The target was the restriction system protein Mrr-like N-terminal domain-containing protein from a Crocinitomicaceae bacterium.

Target sequence: MDSREQLQKSLVCMSLKTFIMSVPKQEDAFYPLLDVLAHGKPMWYENMRKRAKEKHFMHLDSIDLIATHSNGQPLLLNRMGWAKINLCIAGFIRTPARDVVQITEAGLAIWKRGTCGWKDLHATAEWQQKMGSEMPK

Starting nanobody sequence: DVQLQESGGGLVQAGGSLRLSCAASGSVDSFNEMGWWRQAPGKEREFVARIDSDGDTDLADSVKGRFTISIDSAENTLALQMNRLKPEDTAVYYCFARDLRLYWGQGTQVTVSS

Modelled complex:
Amino acid sequence: MDSREQLQKSLVCMSLKTFIMSVPKQEDAFYPLLDVLAHGKPMWYENMRKRAKEKHFMHLDSIDLIATHSNGQPLLLNRMGWAKINLCIAGFIRTPARDVVQITEAGLAIWKRGTCGWKDLHATAEWQQKMGSEMPK
Amino acid sequence: DVQLQESGGGLVQAGGSLRLSCAASGSVDSFNEMGWWRQAPGKEREFVARIDSDGDTDLADSVKGRFTISIDSAENTLALQMNRLKPEDTAVYYCFARDLRLYWGQGTQVTVSS
């Protein structure tokens, strides 16, 4: 193994560790997903993720091919998938049909604030009802 | 269908330590988050700790610096390490896991005597 190949393996290992720590997390995807849905019309789920990646995470394109979830999916896409699910639980997004997503009035209200974090999701009645409805008595 | 089973509860003196474990029938890596809530007699249930698929953890202010939450993927368990226990930590502790649905364990009693 020549020195260039050995350096490249080291650099890939360092980049993967740094990338995993720097890959946007679920919370970092909440506002980007709402933002691309803010026009208010239904969108295909895959188009939502594509537009969010292009508008908010374009600098990560090559890194998506390296960092993967244990299920083989790119880590960023997996985290956007969880972000969409959590926004649905909180009532900020709805699914009017299979593979179709749409922002709700509550989602638009949060979007207008310019930021959305876990605190905003956990404060919704929809989230609290789901967590409380399954709690042991 | 997912089942959660807590273990490690019991009686301990103030200042002592306990380690709670939660075994899951499904892969712990398939949940968006896992964590612990507790409920003392006559009180409302209280958030204790969570860990999510991003690897982020969150702990209630009342337990920060004393409790540590972790996932052991090899053992397929969630753990709660509880140090410097106080009588105020006495409660039934419930493990939870969440994907689109919320799953709860049956609870395990922790009693901290003064």

All structures and verdicts on interface quality here were computed, and none was checked by experiment.

The first step made the mutation L100M in the binder's CDR3 (numbering is sequential along each chain), and the modelled interface improved. Leucine had rested against target I85, with a backbone hydrogen bond to target K130. Methionine kept the I85 contact without that bond. Its more flexible side chain may have fitted the hydrophobic surface better, though the contacts alone did not explain the gain. This design became the incumbent.

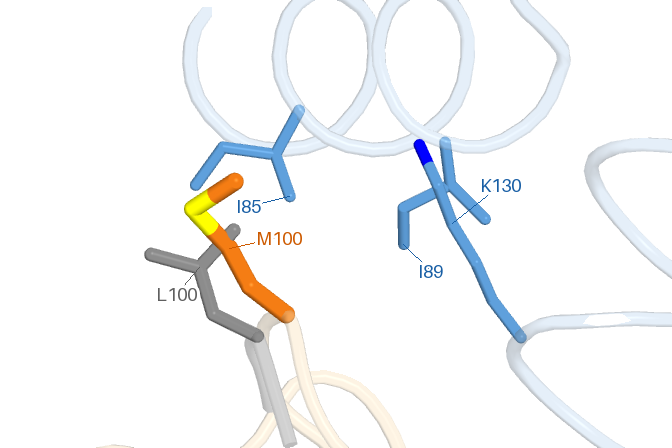
L100M beside target I85, I89 and K130, with the old side chain gray, the new one orange and target residues blue. Throughout, dashed lines are the polar contacts of just the one model drawn; the text goes by what most predictions agree on, which may be fewer bonds.

Step 2, D29E/S53E/D54T, fell far below the incumbent in silico. Binder D29 in CDR1 had hydrogen-bonded to target S70, and S53 in CDR2 to target Q26. Binder D54 had lain against target K25, Q26 and R79, with hydrogen bonds to the latter two and a salt bridge to R79. The variant could not be placed reliably. Losing the charge at 54 was a plausible cause, but the other mutations may have contributed.

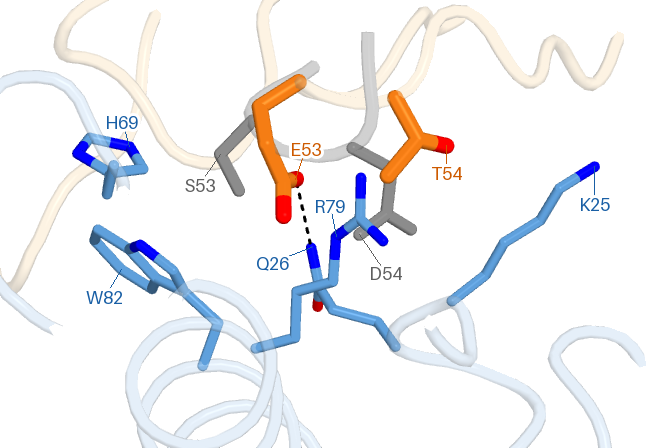
D54T and S53E near target K25, Q26, H69 and R79.

With N32H in CDR1, step 3 was inferior by the score. Asparagine had hydrogen-bonded to target Q26 while leaning on target W82. Histidine stayed against W82 and bonded to it instead, and the binder shifted. Its framework residues W37 and F47 reached target H122, while its D29 lost target S70 and its D54 lost target K25 and the Q26 backbone. The new contacts apparently did not repay those losses.

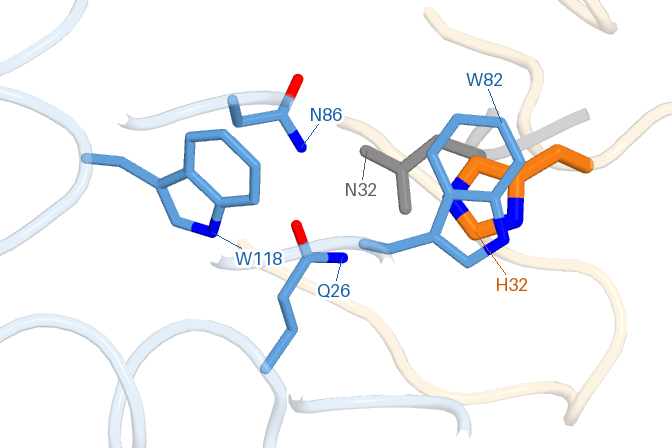
N32H among target Q26, W82 and N86.

Step 4 tried F31L, also in CDR1, and the modelled interface deteriorated sharply. Phenylalanine had only grazed target W82, yet with leucine no dependable binding mode emerged. So slight a contact did not explain the loss; perhaps the ring supported the loop's shape.

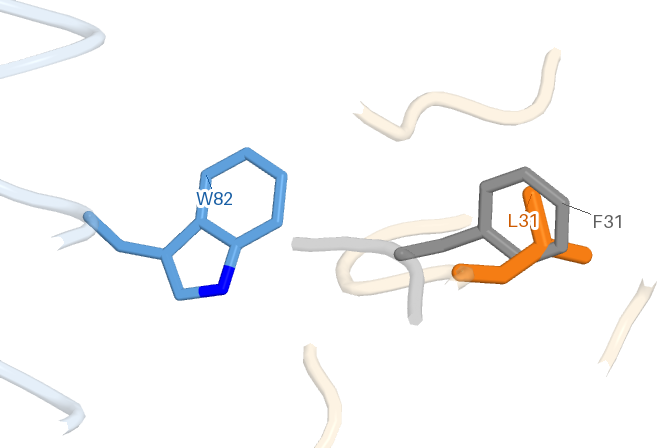
F31L next to target W82.

D99L, in CDR3, underperformed in silico at step 5. Both side chains lay against target W82. Elsewhere, binder N32 gained a hydrogen bond to target N86, and binder D54 lost one to target Q26. A hydrophobic residue might seem a natural partner for tryptophan, but it found no additional target residue to touch.

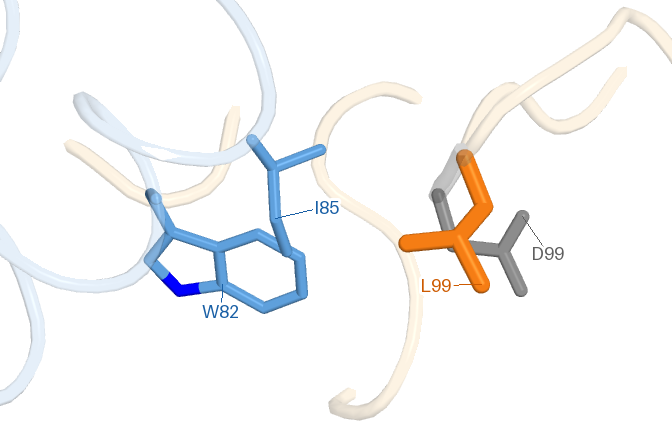
D99L beside target W82 and I85.

Step 6 combined N32Y/S53K/M100L and was far inferior by the score. Tyrosine preserved the contacts with target Q26 and W82, but lysine gave up serine's bond to Q26 and merely brushed target S70. The restored leucine met target W82 instead of I85. The binder shifted, again costing its D29 and D54 contacts. Larger side chains may have displaced CDR2, although no single mutation could be blamed.

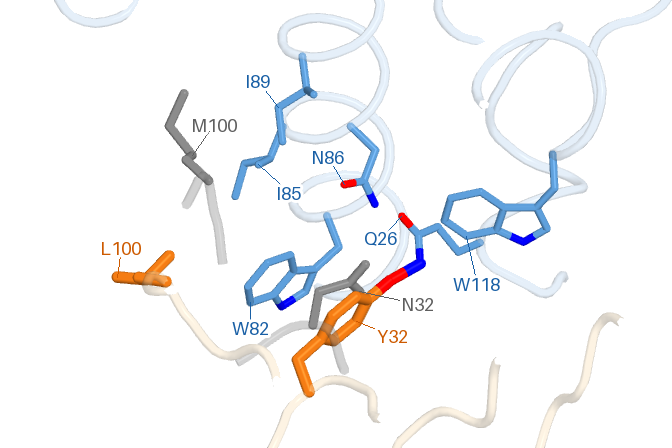
N32Y and M100L near target Q26, W82 and I85.

Step 7 reversed a CDR2 charge with D54K, and the design underperformed badly in silico. Aspartate's hydrogen bonds and salt bridge gave way to a complex too uncertain to interpret. Lysine would have brought a positive charge next to target K25 and R79, making repulsion a likely explanation.

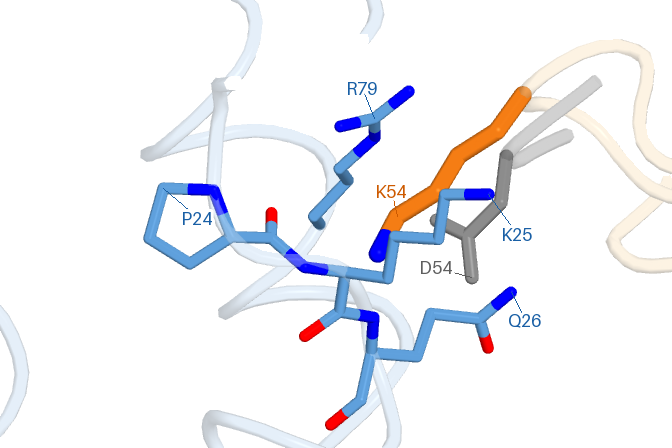
D54K laid onto the earlier design's pose, with target K25, Q26 and R79.

The mutations of step 8 were D29K/D99G/L102T, and the modelled interface deteriorated. Lysine exchanged the bond to target S70 for a faint touch on target H69, and glycine lost most of the contact with target W82. In CDR3, threonine traded leucine's packing against target M131 for a hydrogen bond to target E134. Binder D56 also came near the like-charged target E27. Reduced packing and repulsion could both have mattered.

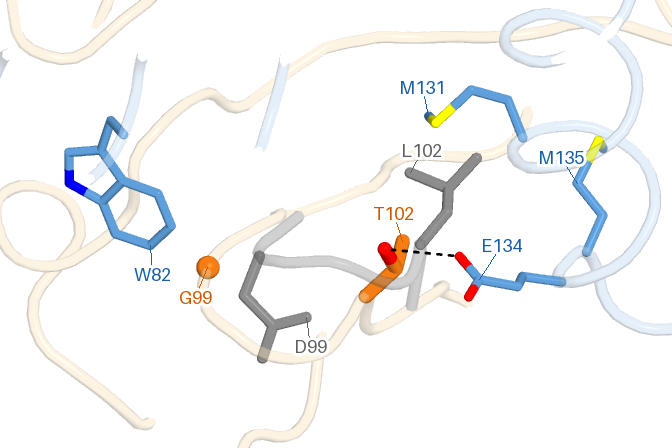
L102T and D99G near target W82, M131 and E134.

S53A/D99P/L102Q, at step 9, proved greatly inferior by the score. The original residues had engaged target Q26, W82 and M131, respectively, whereas the variant had no trustworthy placement. Alanine removed a hydroxyl, proline constrained the backbone and glutamine made a hydrophobic position polar, any of which might have hurt.

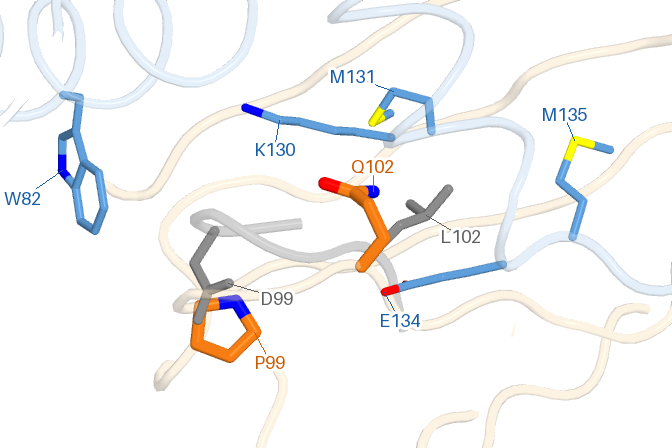
L102Q and D99P beside target W82, M131 and E134.

In step 10, N32L caused a steep deterioration of the modelled interface, and the binder's position became uncertain. Leucine resembled asparagine in size, but its side chain could not hydrogen-bond to target Q26. Together with N32H, this suggested that the site needed both compactness and suitable polar groups.

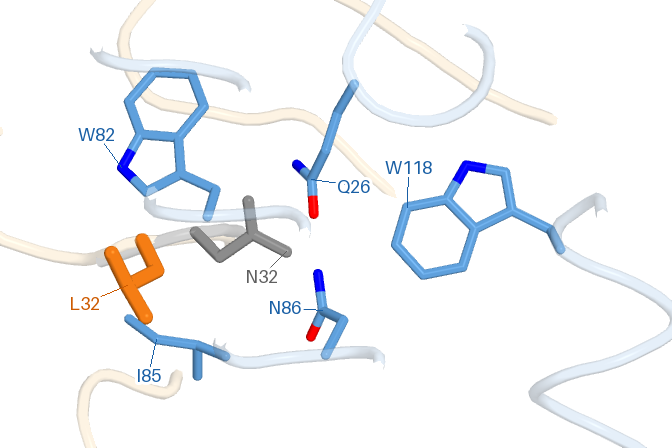
N32L among target Q26, W82 and N86.

Step 11 introduced R98T in CDR3 and underperformed heavily in silico. Arginine had hydrogen-bonded to target N86 while lying against target W127 and M131. Threonine yielded no credible complex, probably because it was too short to serve both roles.

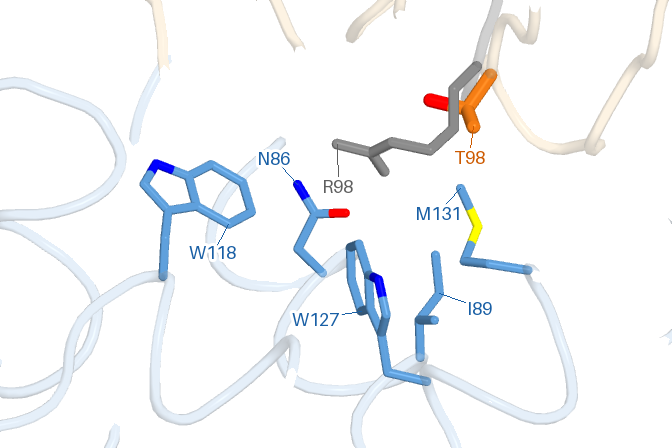
R98T near target N86, W127 and M131.

F31P/D56W/R98K followed in step 12 and was also far inferior by the score, with no reliable arrangement of the chains. It removed the CDR1 ring near target W82 and the CDR2 salt bridge to target K25, while keeping a long, positive side chain at 98. This step alone could not apportion the damage.

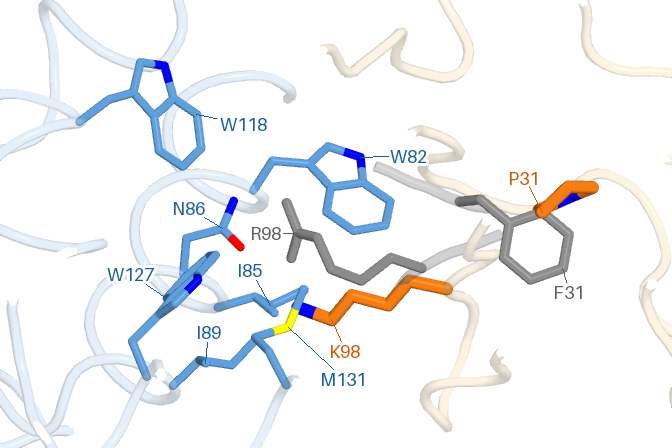
R98K and F31P with target W82, N86, W127 and M131.

Step 13, D58E/R98K/R101F, outperformed the incumbent in silico. Lysine retained arginine's bond to target N86 and its packing against W127 and M131. Binder position 58 had no lasting target contact before or after, and position 101 only skimmed M131 either way. Binder N32 gained a bond to target N86, while binder D29 lost its bond to target S70. These contacts did not clearly explain the gain or credit any one mutation, but they suggested that F31P or D56W had caused the trouble in step 12. All three mutations joined L100M in the new incumbent.

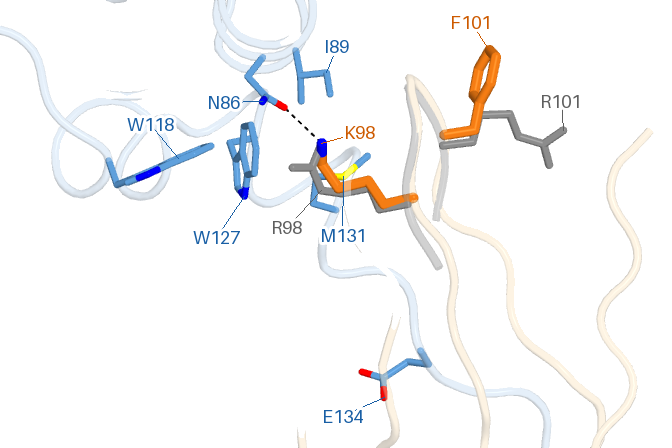
R98K and R101F near target N86, W127 and M131.

With N32D/S53N/D56S in step 14, the modelled interface deteriorated severely. Binder N32 had been bonded to target Q26 and N86, S53 had made only glancing contacts, and D56 had paired with target K25. The variant's contacts could not be assigned. Aspartate lacked asparagine's hydrogen-bond donor and serine could not form a salt bridge, so either change was a plausible cause.

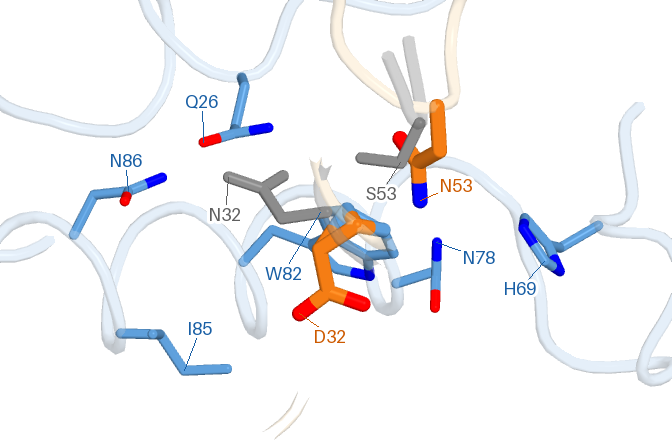
N32D and S53N among target Q26, H69, W82 and N86.

Step 15 lengthened a side chain by one carbon with D54E, and the result was far inferior by the score. Glutamate kept the salt bridge to target R79 and the bond to the target Q26 backbone. It lost the other contacts with Q26 and its own backbone's bond to R79, while binder W104 gained contact with target E134. Charge alone thus seemed insufficient without aspartate's shorter reach.

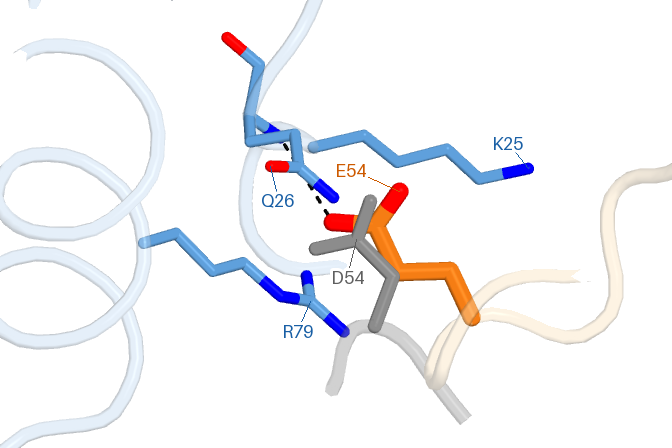
D54E beside target K25, Q26 and R79.

At step 16, F31L/D54W/D99I underperformed by a wide margin in silico. The replaced residues had met target W82 and the patch around K25, Q26 and R79, and the variant settled into no convincing position. F31L had already been harmful alone, and tryptophan was probably ill suited to the small acid's site, but their effects could not be separated.

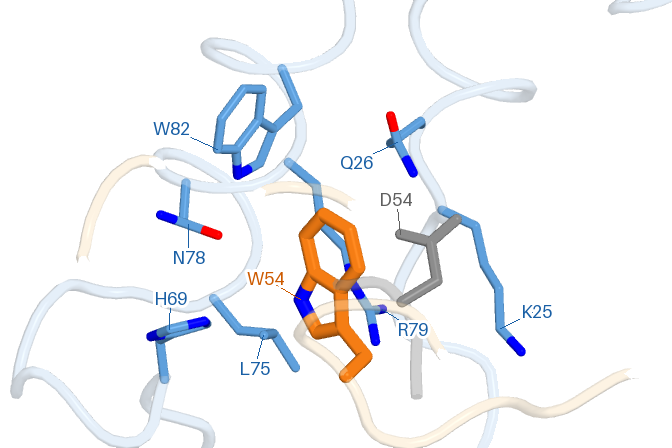
D54W laid onto the earlier design's pose, with target K25, Q26, R79 and W82.

The best design overall came from step 13 and carried D58E/R98K/L100M/R101F. It was far superior to the start by the score, and its interface was predicted with moderate confidence.

Final sequence: DVQLQESGGGLVQAGGSLRLSCAASGSVDSFNEMGWWRQAPGKEREFVARIDSDGDTELADSVKGRFTISIDSAENTLALQMNRLKPEDTAVYYCFAKDMFLYWGQGTQVTVSS

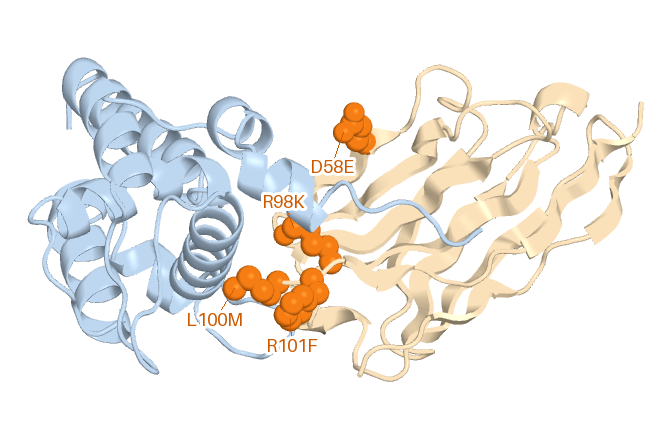
The final complex, with the target pale blue, the binder pale orange and side chains that differ from the start as orange spheres.

The predictions favored a binder that met target K25, Q26 and R79 with an acidic CDR2: specifically aspartate at 54, supported by D56. At binder position 32 they favored a compact, neutral amide that linked target Q26 and N86 while resting on W82. Position 98 suited a long, positive side chain able to reach target N86, W127 and M131, and methionine was preferred to leucine at 100, against target I85. Binder D99 on target W82 and binder L102 on target M131 extended the interface. The framework also contributed, though it was never mutated: binder R45 paired with target E134, and binder Y94 and W104 covered target M135 and P136.

The predictions argued against reversing the charge or lengthening the side chain at binder position 54, placing a bulky or nonpolar residue at 32, shortening 98 to threonine, or putting leucine at 99. They also favored keeping F31, however little of the target it touched.